# Substitutions in a minibinder against phosphoribosylglycinamide formyltransferase

The target is phosphoribosylglycinamide formyltransferase from Actinomycetota.

Target sequence: MAFTAKQRASMLDTMRAIALALPEATEELTWGEHINFRVRKKIFCFPGDGDELTVKADPEERVALLGDPRVSPAPYLARGGWVRVQLTSPVDWDEVRELIHTSYRLIAPKKLAAQVE

Starting binder: MKKFMSKKEQKKELKEVKKMFKKNPKEAEKLMIRFMEKNGIDAKMFKIFDPELYREAKEGFLEDKLEELEQ

In silico complex, binder last:
Amino acid sequence: MAFTAKQRASMLDTMRAIALALPEATEELTWGEHINFRVRKKIFCFPGDGDELTVKADPEERVALLGDPRVSPAPYLARGGWVRVQLTSPVDWDEVRELIHTSYRLIAPKKLAAQVE
Amino acid sequence: MKKFMSKKEQKKELKEVKKMFKKNPKEAEKLMIRFMEKNGIDAKMFKIFDPELYREAKEGFLEDKLEELEQ
């Protein structure tokens, strides 16, 4: 049921590949342990240890997303539209990519966001 | 000897912190962090956030915690 440390590391690498392909995206390691992805200093994704994902959700999709038992309002950030998504086997990487891209488009400057599908 | 404040004490203190944000935001922030520490609430995540997320998280914490305490 739970992912091994090796699986989580591989999943984190996959999320990293998705996030860092986005225009001007950077990875930061805060406090030596908290990976976060940013564009122009603003965070658009928290990948956790690889088995969860915290992102800003499309306002029109947020209610439907929260209907999924794997999805919950992000602690402290729910009023800003952020959700936490627990990843389960098998991981739907197209869904993860969509979530990351949507969060990026909501956070990034308009010119950069227009480059992302 | 008590680790945490009672619900009634927490509600009273947090309402004063919320009021203080109007008068002295920097002092109110110190009081909020102290409140969290006194009550076993992890404040480390606030150090990760960029300034915009920090403001959202602060407002979310205050409103959500007060709603929880109003039960």

All structures and binding outcomes here are computed predictions, and none comes from an assay.

## F61I, E63L and D64S

According to the structural model, combining F61I, E63L and D64S greatly decreases binding. In the starting binder's fourth helix, Phe61 packs against target Tyr76, while Glu63 touches target Arg79 and Asp64 forms a salt bridge with it. The variant cannot be placed reliably, perhaps because it loses aromatic packing and complementary charge together. The starting design remains the incumbent, the best so far.

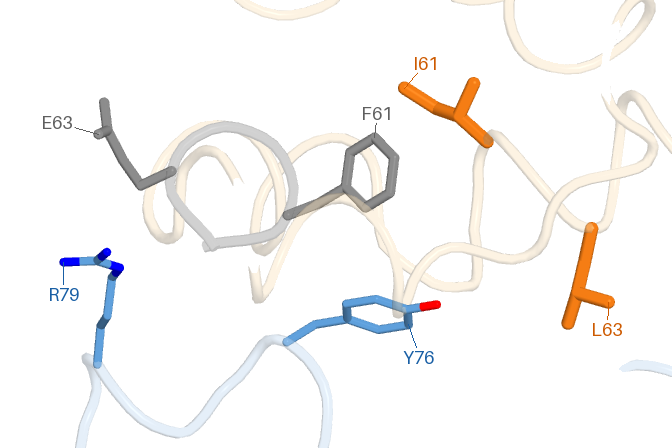
E63L and F61I are overlaid on the earlier pose near target Tyr76 and Arg79, with old side chains gray, new ones orange and target residues blue. Each close-up shows one of several predicted models, with close polar atoms joined by dashes; only those that persist from model to model count as bonds in the text.

## F46L and F49M

The variant with F46L and F49M is predicted to be strongly affinity-lowering. Binder Phe46, in the third helix, originally meets target Tyr76, and binder Phe49, in the following loop, meets target Phe46 and Leu77. Both replacements are hydrophobic, yet no dependable pose emerges, suggesting that shape also matters.

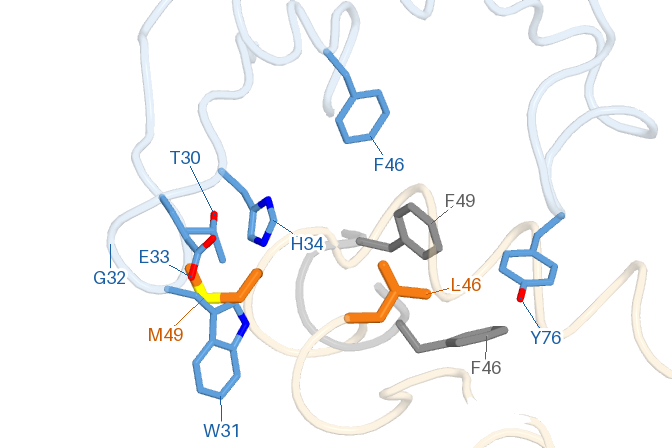
F46L and F49M are overlaid on the earlier pose near target Trp31, Phe46 and Tyr76.

## L53F and F61W

According to the prediction, the L53F and F61W variant binds far worse than the incumbent. Leu53, in the binder's fourth helix, nestles among target Ile43, Phe46, Leu77 and Trp82. Larger side chains may crowd this hydrophobic patch or target Tyr76, although the new contacts are uncertain.

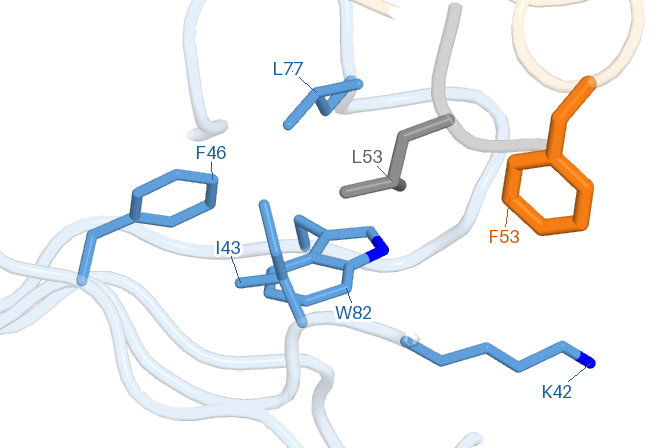
L53F is overlaid on the earlier pose among target Ile43, Phe46, Leu77 and Trp82.

## I41R, I48V and F61Y

By the model's reckoning, I41R, I48V and F61Y make a weaker binder than the incumbent. Binder Ile41, in a loop, only grazes target Tyr76, whereas Ile48, in the third helix, rests against target Thr30 and His34. Without a reliable pose, the added charge, shortened side chain and new hydroxyl all remain possible causes.

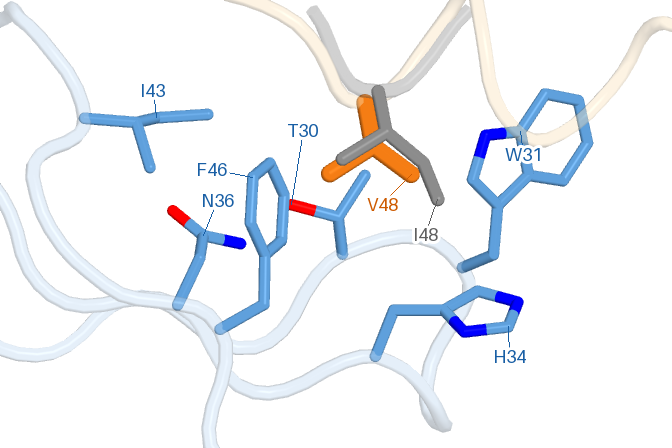
I48V is shown with target Thr30, His34 and Phe46.

## F49Y and E52T

With F49Y and E52T, predicted binding moves sharply downward. Tyrosine adds a hydroxyl where binder Phe49 meets hydrophobic side chains, and threonine removes the charge pairing binder Glu52 with target Lys42. Either could explain the lack of a settled pose.

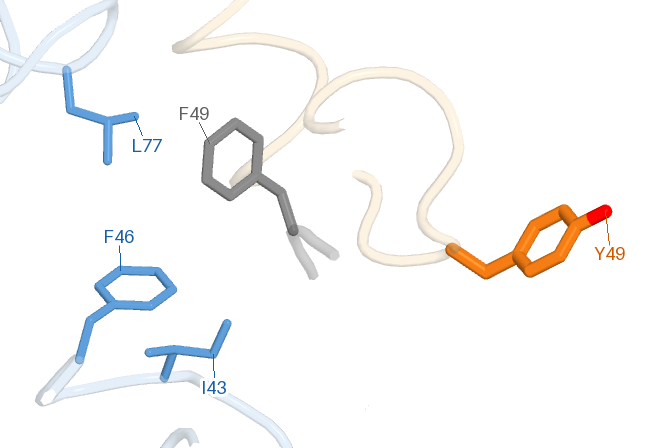
F49Y is overlaid on the earlier pose beside target Ile43, Phe46 and Leu77.

## R34E, M45F and I48M

According to the structural model, combining R34E, M45F and I48M increases binding. Binder Met48 keeps the packing against target Thr30 and His34 and the backbone hydrogen bond to Arg38, while its longer, flexible side chain also reaches target Phe46. Binder positions 34 and 45 make no lasting contact before or after.

Elsewhere, binder Lys44 gains packing against target Trp31, binder Asp50 meets target Lys42, and binder Asp64 hydrogen-bonds to the backbone of target Tyr76. Methionine's reach plausibly helps, but its effect is not isolated. All three substitutions enter the incumbent.

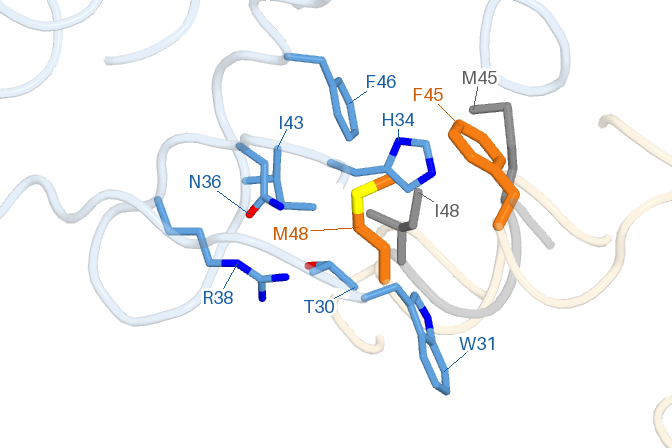
I48M and M45F are shown with target Thr30, His34, Arg38 and Phe46.

## D50E, E56V and A57E

The variant with D50E, E56V and A57E is predicted to be strongly affinity-lowering. Binder Asp50, in the loop, hydrogen-bonds to the backbone of target Ile43, while binder Glu56 and Ala57 skim the surface around target Tyr76. The new pose is unresolved, but glutamate may be too long at position 50 or too polar at 57.

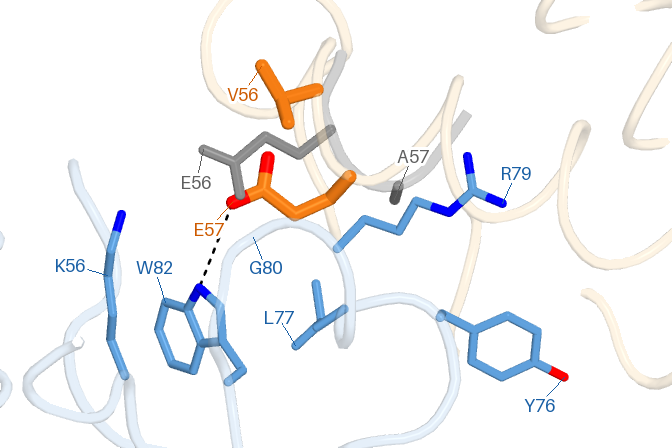
A57E and E56V are shown with target Tyr76, Leu77 and Trp82.

## G60S and D64F

According to the prediction, the G60S and D64F variant binds far worse than the incumbent. Phenylalanine cannot reproduce binder Asp64's polar bonds to target Tyr76 and Arg79, and serine adds bulk where binder Gly60 brushes the same residues. Either may account for the poorly defined complex.

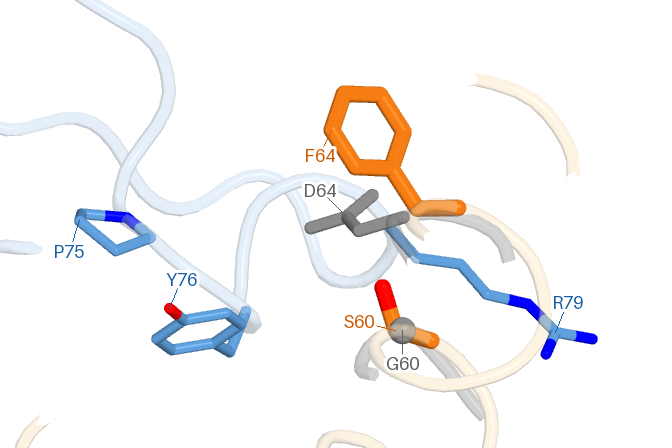
D64F and G60S are shown with target Pro75, Tyr76 and Arg79.

## L53M, A57M and E67W

By the model's reckoning, L53M, A57M and E67W make a weaker binder than the incumbent. Binder Glu67 gives up the charge that pairs with target Arg79, and the longer methionines may fit poorly near target Leu77. No trustworthy pose separates these explanations.

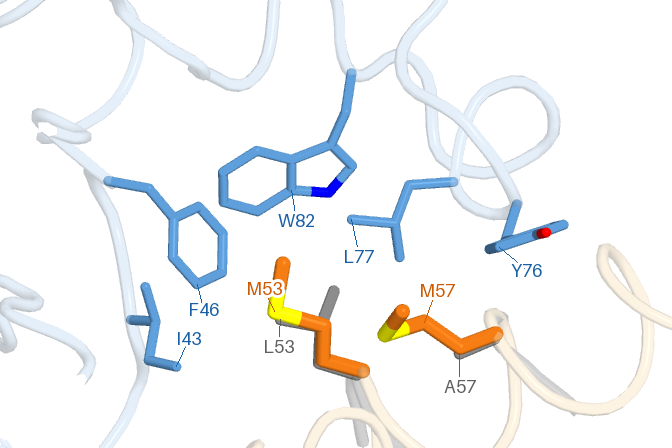
L53M and A57M are shown with target Phe46, Leu77 and Trp82.

## K44Q, F49Y and D50L

With K44Q, F49Y and D50L, predicted binding falls steeply. The variant's placement is uncertain, but leucine cannot make binder Asp50's side-chain hydrogen bond, and glutamine may alter packing against target Trp31. F49Y again accompanies a large loss, though never by itself.

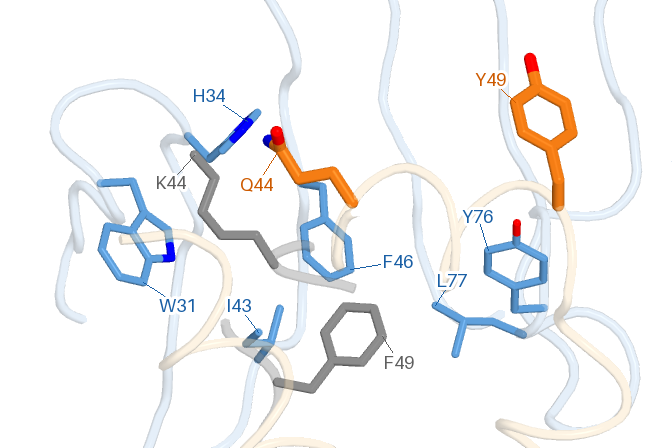
F49Y and K44Q are overlaid on the earlier pose near target Trp31, Phe46 and Leu77.

## F46V and M48T

According to the structural model, combining F46V and M48T decreases binding. Binder Val46 still touches target Tyr76. Binder Thr48 hydrogen-bonds to target Thr30 and meets Asn36, but loses His34 and Phe46, while binder Asp64 loses its hydrogen bond to target Tyr76. Gains elsewhere, including a salt bridge from binder Lys44 to target Glu33, apparently do not compensate for the smaller side chains.

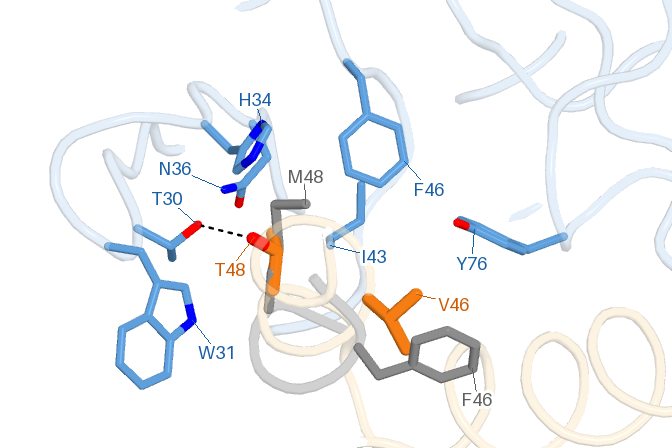
M48T and F46V are shown with target Thr30, His34, Asn36 and Tyr76.

## F49L and D64E

The variant with F49L and D64E is predicted to be affinity-enhancing. Binder Leu49 keeps contact with target Phe46 but releases Leu77. Binder Glu64, one methylene longer than aspartate, retains the hydrogen bond to target Tyr76 and trades the Arg79 salt bridge for packing against that tyrosine.

Binder Lys44 also pairs with target Glu33, and binder Phe45 reaches target Phe46, perhaps using room freed by the smaller leucine. Both substitutions are carried forward, their separate contributions unknown.

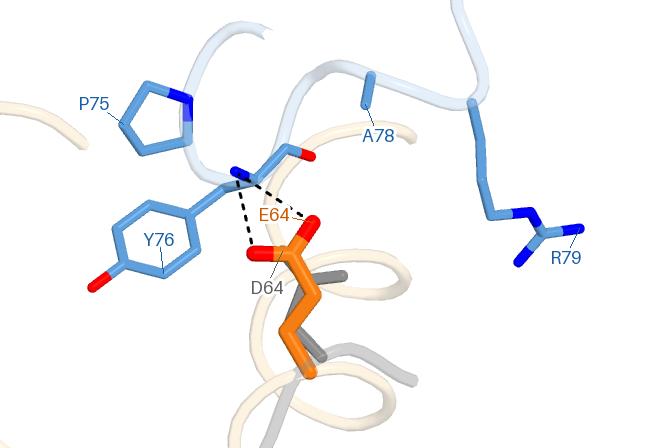
D64E is shown with target Pro75, Tyr76 and Arg79.

## A57G and E59Q

According to the prediction, the A57G and E59Q variant binds far worse than the incumbent. Binder Ala57 only brushes target Tyr76 and Leu77, and binder Glu59 has no stable partner, so contacts hardly explain the loss of a defined pose. Flexible glycine may destabilize the fourth helix.

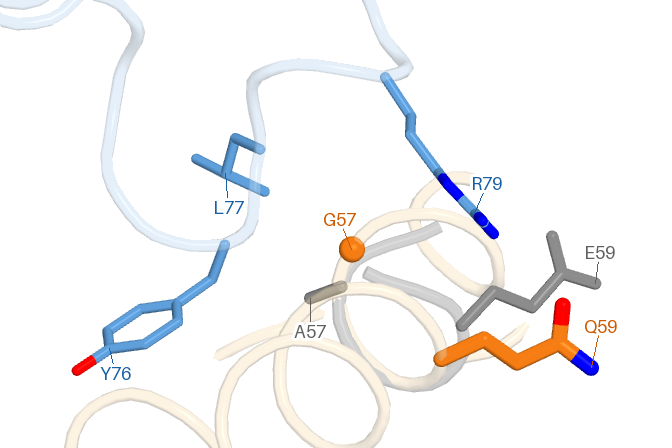
A57G and E59Q are shown with target Tyr76, Leu77 and Arg79.

## M1H and K65R

By the model's reckoning, M1H and K65R make about as good a binder as the incumbent. Neither the binder's first residue nor position 65, in the fourth helix, steadily engages the target before or after. The incumbent is retained.

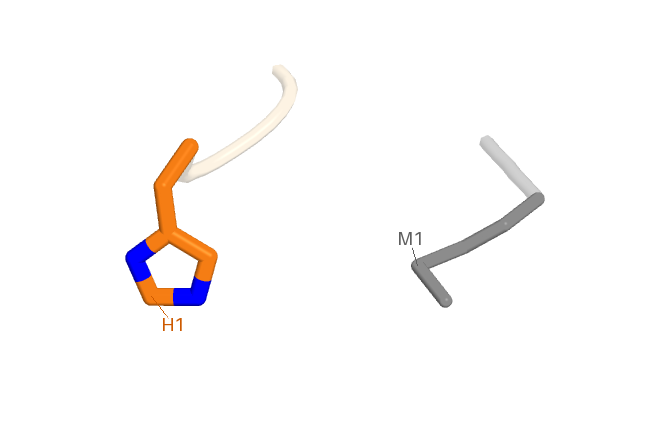
M1H is shown with the old binder overlaid on the new pose and no target residue nearby.

## E52D, F61V and E64K

With E52D, F61V and E64K, predicted binding drops sharply. These shorten the acid paired with target Lys42, remove a ring from beside target Tyr76 and put positive charge near target Arg79. Each could contribute, but the variant's contacts cannot be assigned.

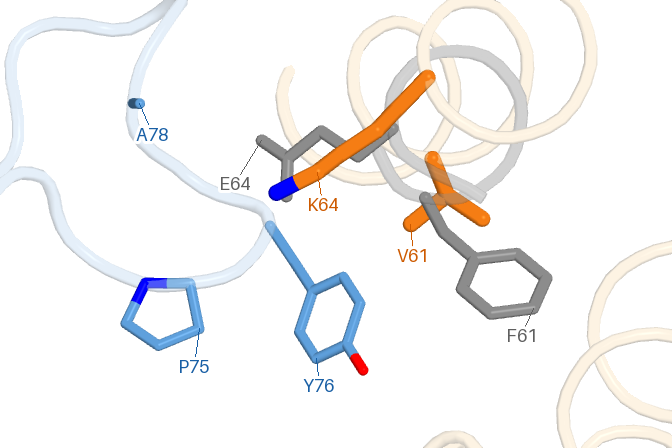
E64K and F61V are shown with target Pro75, Tyr76 and Ala78.

## I33M and K58L

According to the structural model, combining I33M and K58L increases binding. Neither position, in the binder's second and fourth helices respectively, makes a persistent target contact before or after. Yet binder Phe45 now meets target Tyr76, and binder Met48 meets target Asn36, suggesting an indirect effect through the binder's own packing. Both substitutions are kept.

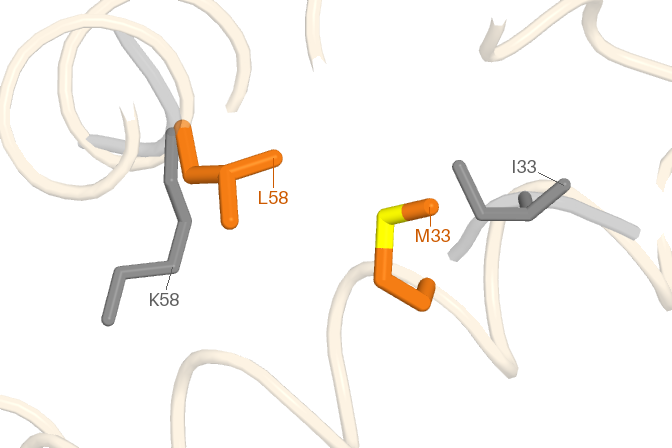
I33M and K58L are shown with no target residue close enough to draw.

## The resulting design and the target's preferences

The best design carries I33M, R34E, M45F, I48M, F49L, K58L and D64E, and is predicted to bind far better than the starting design, with a confidently modelled interface.

Final binder: MKKFMSKKEQKKELKEVKKMFKKNPKEAEKLMMEFMEKNGIDAKFFKMLDPELYREALEGFLEEKLEELEQ

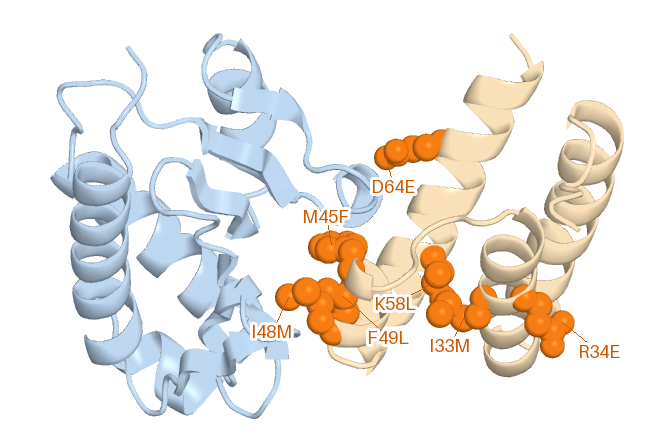
The final complex shows the target in pale blue, the binder in pale orange and substituted side chains as orange spheres.

The predictions favor a hydrophobic center with polar anchors, although every preference is inferred from grouped substitutions. On the binder, this means a long, flexible Met48 spanning target Thr30, His34, Asn36 and Phe46, leucines at 49 and 53 against target Phe46, and phenylalanines at 45, 46 and 61 around target Tyr76. Binder Lys44 and Lys47 lie against target Trp31.

Acids supply the anchors: binder Asp50 for the target's Ile43 backbone, binder Glu52 for target Lys42, and binder Glu64 for the target's Tyr76 backbone, with binder Glu63 beside target Arg79. The predictions disfavor combinations that remove these acids, shrink binder positions 46 or 48, replace binder Leu53 or Phe61, put tyrosine at 49, or exchange binder Ala57 for glycine or a long side chain.